Client: One phenylalanine stands out as the only aromatic residue at this site on a bacterial PilZ domain-containing protein. How do substitutions in an antibody Fv against it fare?

The target: MAIPQGRRQYSRTSVKWPVTLLTSQDKTEGETENVSPTGVFISCTVVPLSEGSLRLVIKVPGHQPINVAGKVVWSKVLNPNKGAPSFGVGVQFTKISENDSHFLREVILKRYGKMINRLIA

The starting Fv: VH: EVQLVESGGGLVQPGGSLRLSCAASGFTFSNYYMHWVRQAPGKGLEWVAGIIIQLSVTYYADSVKGRFTISADTSKNTAYLQMNSLRAEDTAVYYCARSRASRPFDLDYWGQGTLVTVSS VL: DIQMTQSPSSLSASVGDRVTITCRASQFVKNIKVAWYQQKPGKAPKLLIYGASKLQSGVPSRFSGSGSGTDFTLTISSLQPEDFATYYCQQTYSYPATFGQGTKVEIK

Co-folded model of the target and the binder:
């Protein structure tokens, strides 16, 4: 599952991490679907407000929360029928610490290494 | 001051059509969800339709699906309910209401209502 | 769809009484919440409680809400003359946003 955004610059890895999306007017909860060092795809039950800019607090098991600034690059309804609404939000990071960016690269490399080992075995 | 003002109600024969309007003021219209809720005389509340204005995504109660269309015009800060193929059981006071995007079902402001009577 | 069933359909009470109204969802959903509304004759409903237990701005503290899962309660701790009205619950989880049938609170 990838962000529908022209050309992807980095590999993405599928992770399900809780995330809080903060704007100047609102706060909503979601869950990551995939992540890269430069962005994240989030599923949530409410759509963020239309400001375009937001802060994310990504709650990574076994790691301090990742605080990033980002820009919403797209959003869409994931289930447009009856029932509980679900929305997809693509966020491109605009400010991330070197430590957090490095951590995300390490997560991606670890999962890539696992995939290679399975193919070789 | 948040205000929602419905208009367009009236008497109509079965099979007829009517368009309700909900003029909104006092808030940034495009940032909210809008809903129509109706109440038949002496009866309870029935949610009818909702719209996520930013995404133009609409939802309907089964009782009106295929006959009613909710829409919004952000240039006029107005939501609409187009009602077609009206039936006697559609007779009700129709309220518009809003909800915050973060609390999409909490109807925090309501209009005064407009009466629709469907009668031969 | 999730149906909401209120109990009782009506009740008679005196000023100063503690009033309790219940609302039951037709199925369990882990994070289902409810909103409560007050409606006086000829007027639009007014939001009292959201998120099952959170008081809407401008609503007197004698109103409170509780519950989770399938069972939800609206309580008026000391009924006032202006509280004689019809009360509705509404599930706030999914479309369609269903209401309970209402509970009429009348003067005894």
């Amino acid at each position: 599952m990838a962000i529908p955004q022209g050309r992807r610059q980095y590999s993405r890895t599928s992770v399900k991490w809780p995330v809080t999306l903060l704007t100047s007017q609102d706060k909503t909860e979601g869950e990551t679907e995939n992540v890269s060092p430069t962005g994240v795809f989030i599923s949530c039950t409410v759509v963020p407000l239309s400001e375009g800019s937001l802060r994310l607090v990504i709650k990574v098991p076994g790691h301090q929360p990742i605080n990033v600034a980002g820009k919403v690059v797209w959003s869409k309804v994931l289930n447009p029928n009856k029932g509980a609404p679900s929305f997809g939000v693509g966020v491109q990071f605009t400010k991330i610490s070197e430590n957090d960016s490095h951590f995300l690269r390490e997560v991606i490399l670890k999962r890539y290494g696992k995939m290679i080992n399975r193919l070789i075995a | 001051e948040v205000q929602l003002v419905e208009s367009g109600g009236g008497l109509v024969q079965p099979g007829g059509s009517l368009r309700l309007s909900c003029a909104a003021s006092g808030f940034t219209f495009s940032n909210y969800y809008m809903h129509w809720v109706r109440q038949a005389p002496g009866k309870g509340l029935e949610w009818v339709a909702g719209i996520i204005i930013q995404l133009s995504v609409t939802y309907y109660a089964d009782s009106v699906k295929g006959r009613f269309t909710i829409s919004a015009d952000t240039s006029k800060n107005t939501a609409y309910l187009q009602m077609n193929s009206l039936r006697a059981e559609d007779t009700a006071v129709y309220y518009c209401a809003r909800s915050r995007a973060s609390r999409p079902f909490d109807l925090d402001y309501w209009g005064q209502g407009t009466l629709v009577t469907v009668s031969s | 769809d999730i149906q909401m069933t209120q109990s009782p359909s009506s009740l008679s009470a005196s000023v100063g009484d503690r009033v309790t109204i219940t609302c039951r969802a037709s199925q369990f959903v882990k994070n289902i919440k409810v909103a409560w509304y007050q409606q006086k004759p000829g007027k639009a409903p007014k939001l009292l409680i959201y998120g099952a237990s959170k008081l809407q701005s401008g609503v007197p503290s004698r109103f409170s809400g509780s519950g989770s899962g399938t069972d939800f309660t609206l309580t008026i701790s000391s009924l006032q003359p202006e509280d004689f009205a019809t009360y509705y619950c509404q599930q706030t989880y999914s479309y369609p946003a269903t209401f309970g049938q209402g509970t009429k609170v009348e003067i005894k």

Consultant: Every structure and every effect on binding here comes from computation, not experiment. Numbering is sequential along each chain. Binder residues are marked VH or VL; all others, including that Phe87, are the target's. Each variant is compared with the reference, the best design so far.

Client: What about VH phenylalanine 105 to leucine with VL tyrosine 95 to arginine? Both rings rest on Pro85, and VL Tyr95 hydrogen-bonds to Gly83, backbone to backbone.

Consultant: Predicted affinity falls, and no reliable pose emerges. Proline stacks well against aromatics, so losing both rings together may matter.

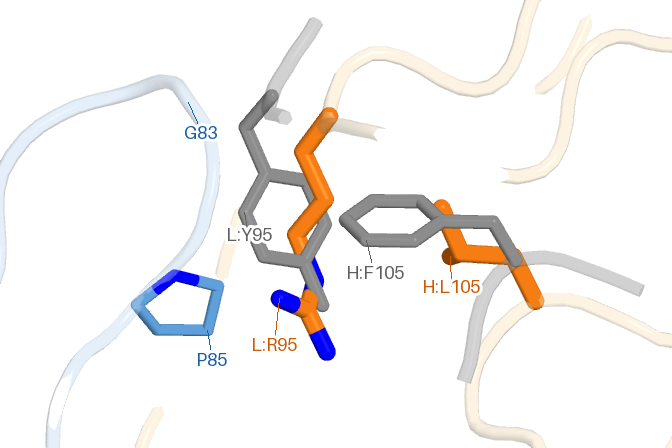
VH phenylalanine 105 to leucine and VL tyrosine 95 to arginine near Gly83 and Pro85, with old side chains gray, new ones orange and target residues blue. Each close-up shows one of several predicted models, with close polar atoms joined by dashes; only those that persist from model to model count as bonds in the text.

Client: And VL tyrosine 95 to tryptophan with VH tyrosine 59 to valine? VH Tyr59 lies against Pro80 and Asn81.

Consultant: It falls in the prediction, with the placement uncertain. Valine may be too short to reach that loop.

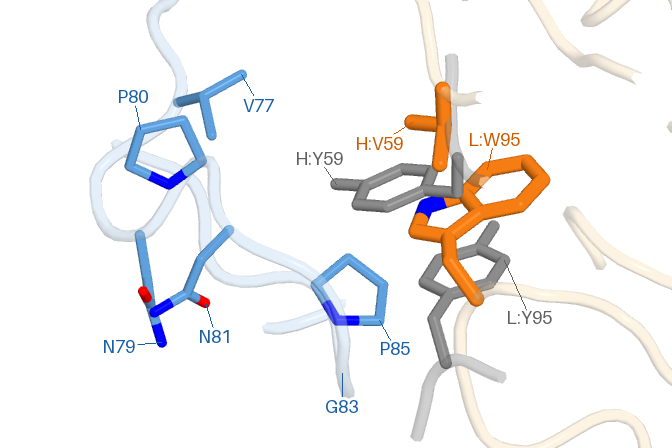
VL tyrosine 95 to tryptophan and VH tyrosine 59 to valine near Pro80, Asn81 and Pro85.

Client: VH Tyr33 grazes Val47 and Phe87, and VL Tyr93 contacts Ala84. Suppose VH tyrosine 33 to arginine and VL tyrosine 93 to tryptophan?

Consultant: Predicted affinity falls, leaving no dependable pose. A charge may sit poorly beside those hydrophobic residues.

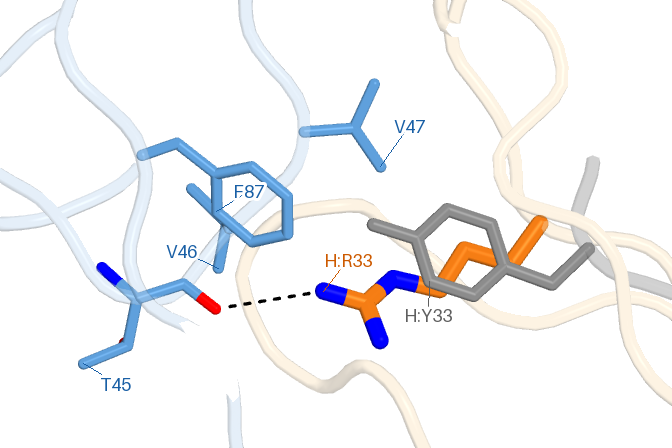
VH tyrosine 33 to arginine near Val47 and Phe87.

Client: VL serine 94 to asparagine with VL tyrosine 95 to phenylalanine? The serine touches Gly83 and Ala84.

Consultant: Modelled affinity falls despite the retained ring. Without a trustworthy structure, the cause stays open.

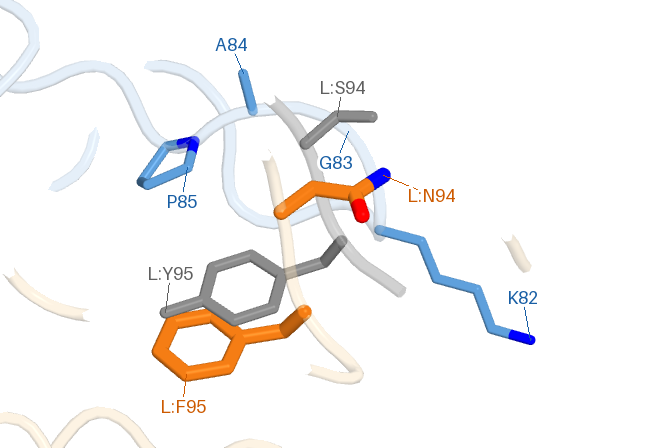
VL serine 94 to asparagine and tyrosine 95 to phenylalanine near Gly83, Ala84 and Pro85.

Client: VH glutamine 54 to tyrosine, where the glutamine brushes Leu49 and Ser50, plus VL tyrosine 93 to arginine, beside Ala84?

Consultant: A fall is predicted. The complex is unresolved, so neither substitution can be singled out.

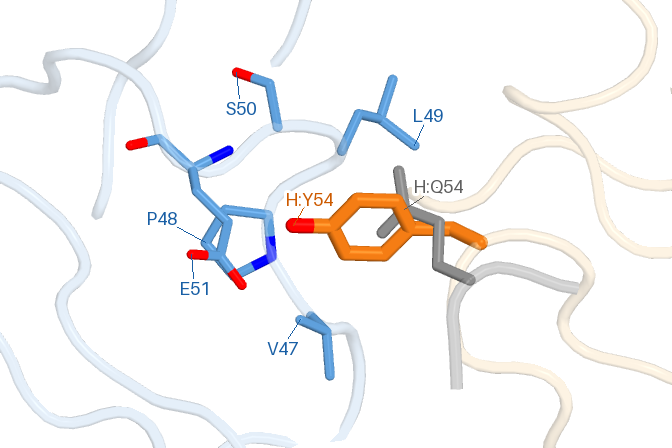
VH glutamine 54 to tyrosine near Leu49 and Ser50.

Client: VH Ala101 sits against Leu49. How about VH alanine 101 to isoleucine with VL tyrosine 93 to isoleucine?

Consultant: Predicted affinity falls, with no firm pose. There may be little room beside Leu49 for anything beyond a methyl group.

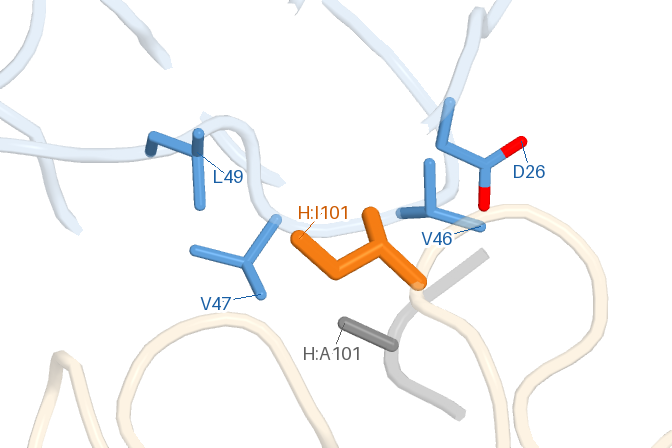
VH alanine 101 to isoleucine near Val47 and Leu49.

Client: What of VH tyrosine 59 to phenylalanine and VL tyrosine 95 to histidine, at Pro80 and Pro85 respectively?

Consultant: Both positions stay aromatic, yet computed affinity falls and the pose is uncertain. The VH Tyr59 hydroxyl might matter, though its contacts don't show why.

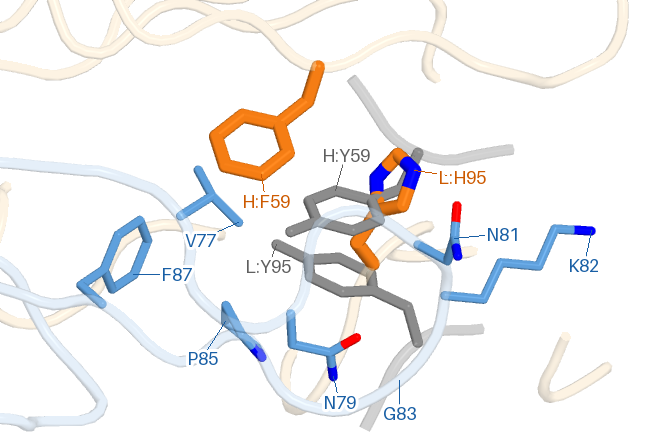
VH tyrosine 59 to phenylalanine and VL tyrosine 95 to histidine near Asn81, Gly83 and Pro85.

Client: VL tyrosine 95 to serine with VL proline 96 to isoleucine? The proline makes no lasting target contact.

Consultant: Expected affinity falls, and the Fv finds no clear placement. Removing the proline could alter the shape of CDR-L3.

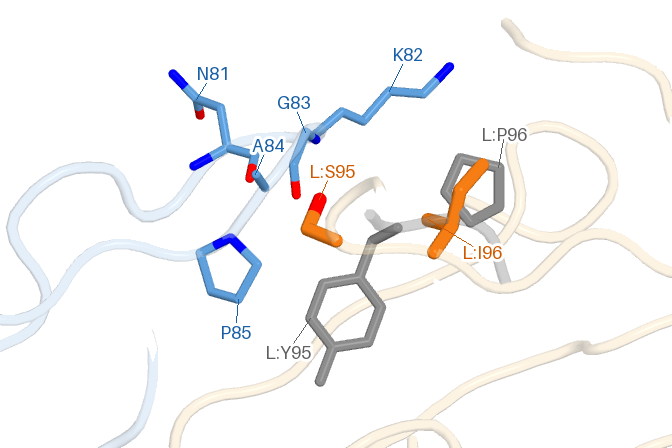
VL tyrosine 95 to serine and proline 96 to isoleucine, overlaid on the earlier pose near Gly83 and Pro85.

Client: VH tyrosine 59 to glutamate, at Pro80 and Asn81, with VL serine 94 to alanine, at Gly83 and Ala84?

Consultant: Predicted affinity falls, without a credible pose. Glutamate probably cannot replace a ring's packing against proline.

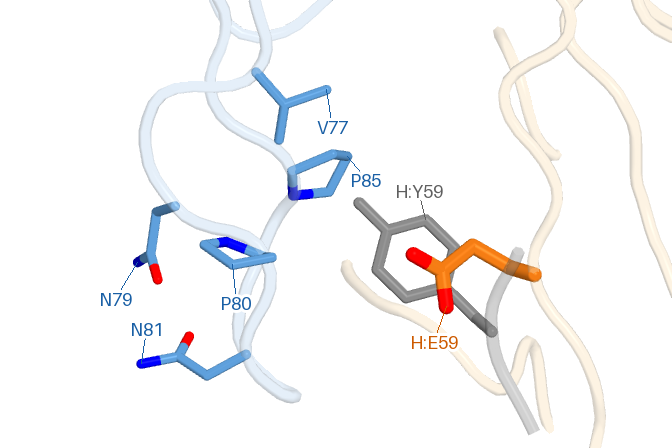
VH tyrosine 59 to glutamate near Pro80 and Asn81.

Client: VH tyrosine 33 to glutamate, by Val47 and Phe87, with VH arginine 100 to lysine? The arginine just reaches Gln25 and Asp26.

Consultant: The prediction is a fall, with the pose in doubt. Either charge at VH 33 may be a poor match for its nonpolar neighbors.

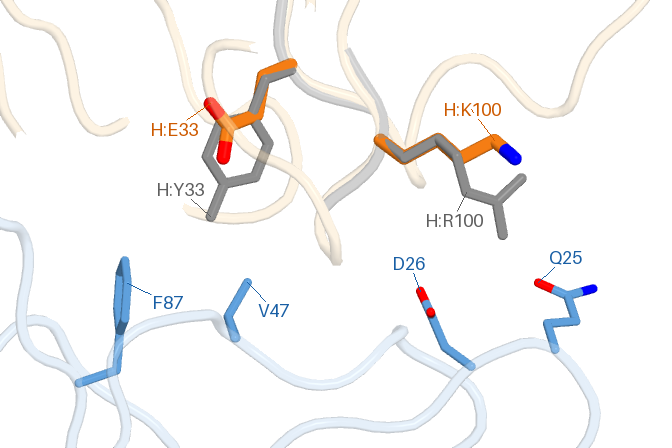
VH tyrosine 33 to glutamate and arginine 100 to lysine, overlaid on the earlier pose near Gln25, Asp26, Val47 and Phe87.

Client: VH asparagine 31 to histidine and VH serine 102 to methionine? The asparagine skims Leu49 and Ser50; the serine hydrogen-bonds to Asp26.

Consultant: Predicted affinity rises sharply, and this becomes the reference. VH His31 packs against Leu49, Ser50 and Glu51. VH Met102 gives up the hydrogen bond but spans Asp26, Lys27, Thr28 and Pro48. VH Arg100 now hydrogen-bonds to Gln25, and VH Arg103 forms a salt bridge with Asp26. The larger side chains probably fill unused space, though their shares can't be separated.

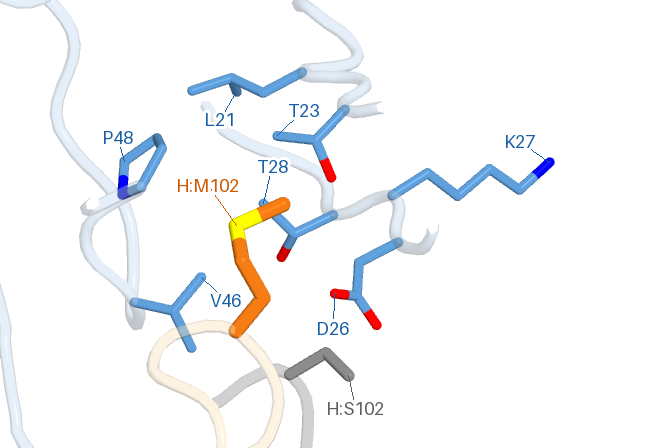
VH serine 102 to methionine near Asp26, Lys27, Thr28 and Pro48.

Client: VH isoleucine 52 to leucine with VH glutamine 54 to serine? They now pack against Phe87 and Leu49 respectively.

Consultant: Modelled affinity rises, so both carry forward. VH Leu52 keeps Phe87, while VH Ser54 scarcely reaches Leu49. VH Thr28 gains a hydrogen bond to Glu51 and VH Leu55 meets Ser75, although the bond to Gln25 and the VH His31 packing against Ser50 lapse. CDR-H2 may simply settle more comfortably.

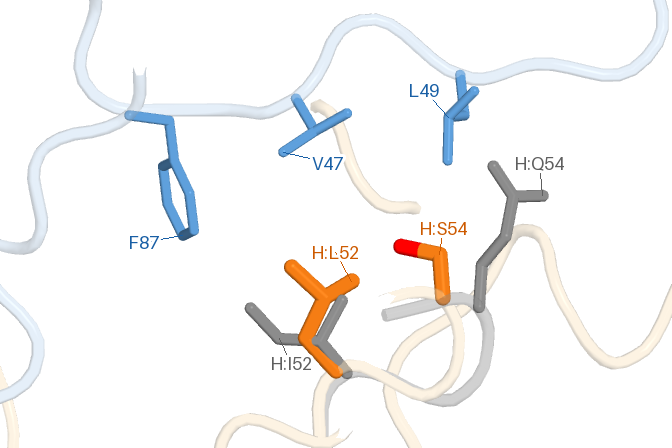
VH isoleucine 52 to leucine and glutamine 54 to serine near Leu49 and Phe87.

Client: VH leucine 52 to arginine and VH leucine 55 to threonine? Both touch Phe87, and VH Leu55 also covers Ser75 and Lys76.

Consultant: Predicted affinity falls steeply, and no reliable pose remains. Stripping both hydrophobic partners from Phe87 is a likely cause.

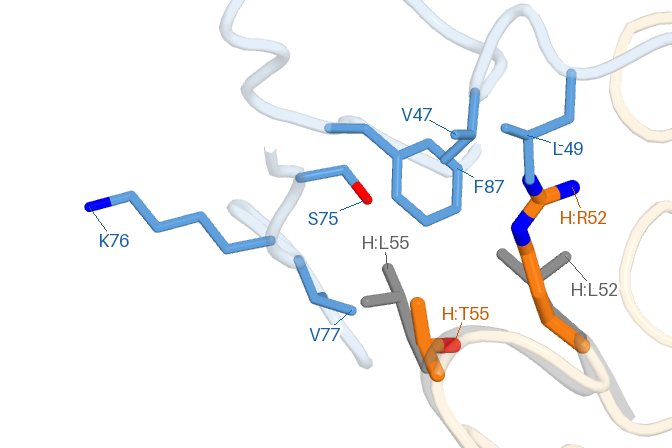
VH leucine 52 to arginine and leucine 55 to threonine, overlaid on the earlier pose near Ser75, Lys76 and Phe87.

Client: VH leucine 52 to asparagine, at Phe87, with VH serine 54 to tryptophan, at the edge of Leu49?

Consultant: Predicted affinity holds about level, so the reference stays. VH Asn52 hardly meets Phe87, but VH Trp54 lies against Val47 and Leu49 and hydrogen-bonds to Ser75. The gain and loss may cancel.

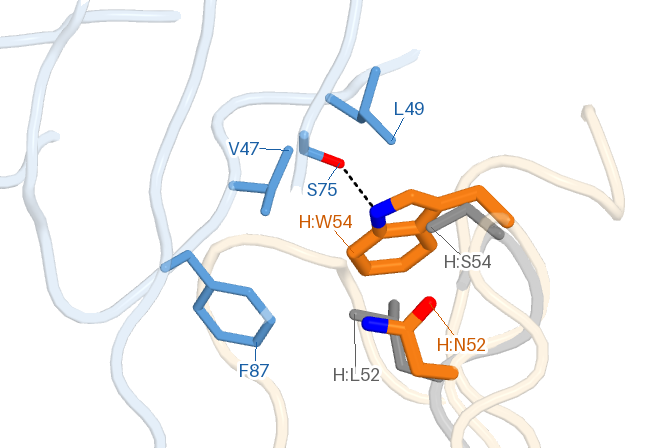
VH leucine 52 to asparagine and serine 54 to tryptophan near Val47, Leu49, Ser75 and Phe87.

Client: VH alanine 101 to tyrosine, against Leu49, with VH arginine 103 to lysine, at the Asp26 salt bridge?

Consultant: A large fall is predicted. VH Tyr101 reaches Val47 as well as Leu49, but VH Lys103 touches Asp26 without bridging, and VH Thr28 loses its bond to Glu51. The ring may push the Fv out of register, or the missing bridge may be responsible.

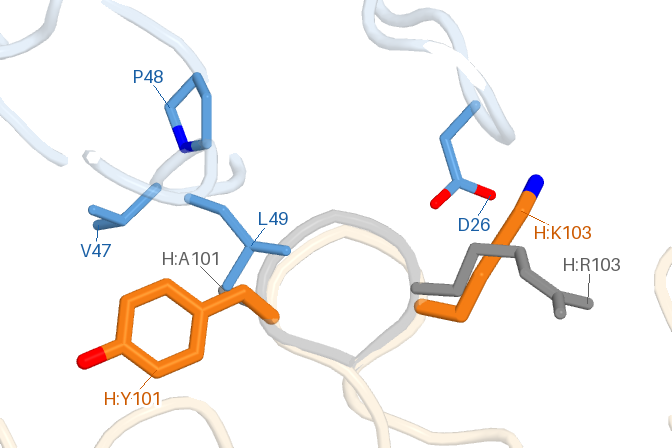
VH alanine 101 to tyrosine and arginine 103 to lysine near Asp26, Val47 and Leu49.

Client: VL tyrosine 93 to leucine and VL tyrosine 95 to aspartate? The first touches Ala84; the second has its backbone bond to Gly83.

Consultant: Predicted affinity rises, making this the reference. Neither new residue holds a steady target contact. VH Asp62 and VL Asp1 lose their salt bridges to Lys82, and VH Val57 leaves Val77. Meanwhile VH Tyr32 packs against Glu51 and VH Arg100 regains its bond to Gln25. The Fv may lean toward its VH contacts, but that doesn't fully explain the gain.

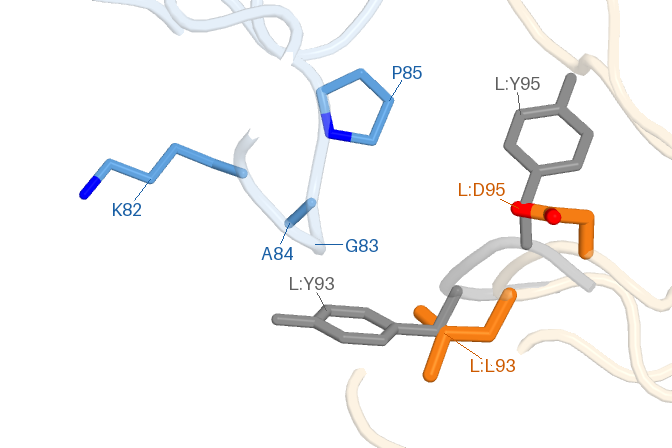
VL tyrosine 93 to leucine and tyrosine 95 to aspartate near Lys82, Gly83 and Ala84.

Client: VH threonine 28 to serine and VH arginine 100 to threonine? The threonine hydrogen-bonds to Glu51; the arginine bonds to Gln25 and bridges to Asp26.

Consultant: Computed affinity falls. VH Ser28 preserves the Glu51 bonds, but VH Thr100 only grazes Asp26, and VH Met102 slips off Val46. Losing arginine's reach and charge is the likelier cause.

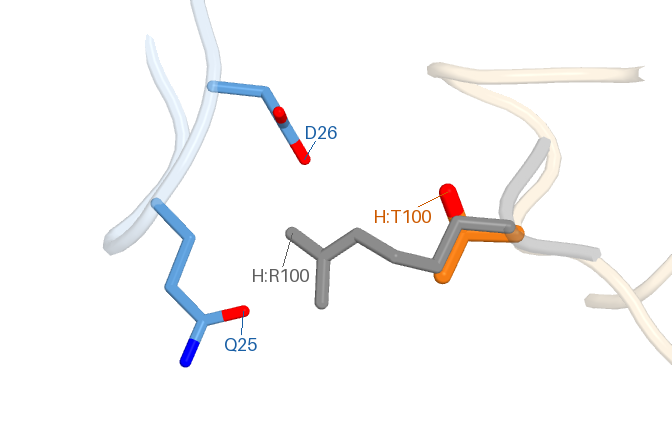
VH arginine 100 to threonine near Gln25 and Asp26.

Client: Which design comes out best?

Consultant: The one carrying VH His31, Leu52, Ser54 and Met102 with VL Leu93 and Asp95. Its modelled interface is confident, and its predicted affinity is far above the start's.

Its sequence: VH: EVQLVESGGGLVQPGGSLRLSCAASGFTFSHYYMHWVRQAPGKGLEWVAGILISLSVTYYADSVKGRFTISADTSKNTAYLQMNSLRAEDTAVYYCARSRAMRPFDLDYWGQGTLVTVSS VL: DIQMTQSPSSLSASVGDRVTITCRASQFVKNIKVAWYQQKPGKAPKLLIYGASKLQSGVPSRFSGSGSGTDFTLTISSLQPEDFATYYCQQTLSDPATFGQGTKVEIK

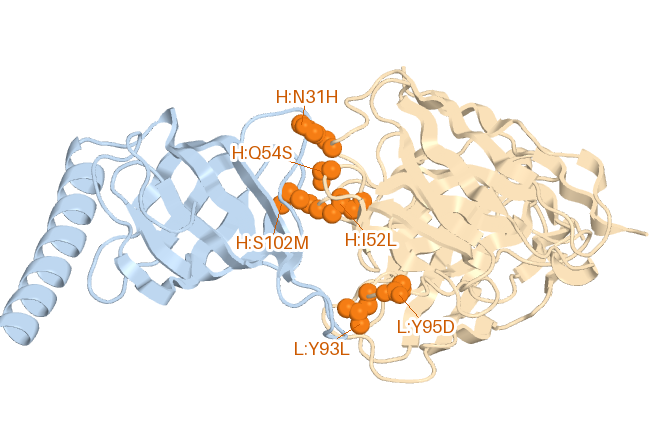
The final complex, target pale blue and binder pale orange, with side chains that differ from the start as orange spheres.

Client: So what does this target want?

Consultant: The predictions favor an interface carried by VH. Phe87 suits hydrophobic partners, here VH Leu52 and Leu55. VH Met102 supplies a long, flexible side chain across Asp26 to Thr28, Val46 and Pro48, with VH Pro104 also against Val46. Asp26 favors arginines at VH 100 and 103. The stretch from Leu49 to Glu51 takes rings and hydrogen-bond donors: VH His31, Tyr32 and Thr28.

They disfavor bulk at VH 101, charge at VH 33, replacing VH Tyr59, shortening either arginine, and making VH 52 and 55 polar together, though all these lessons come from paired substitutions. VL contacts around Lys82 to Ala84 appear dispensable once the VH contacts are strengthened.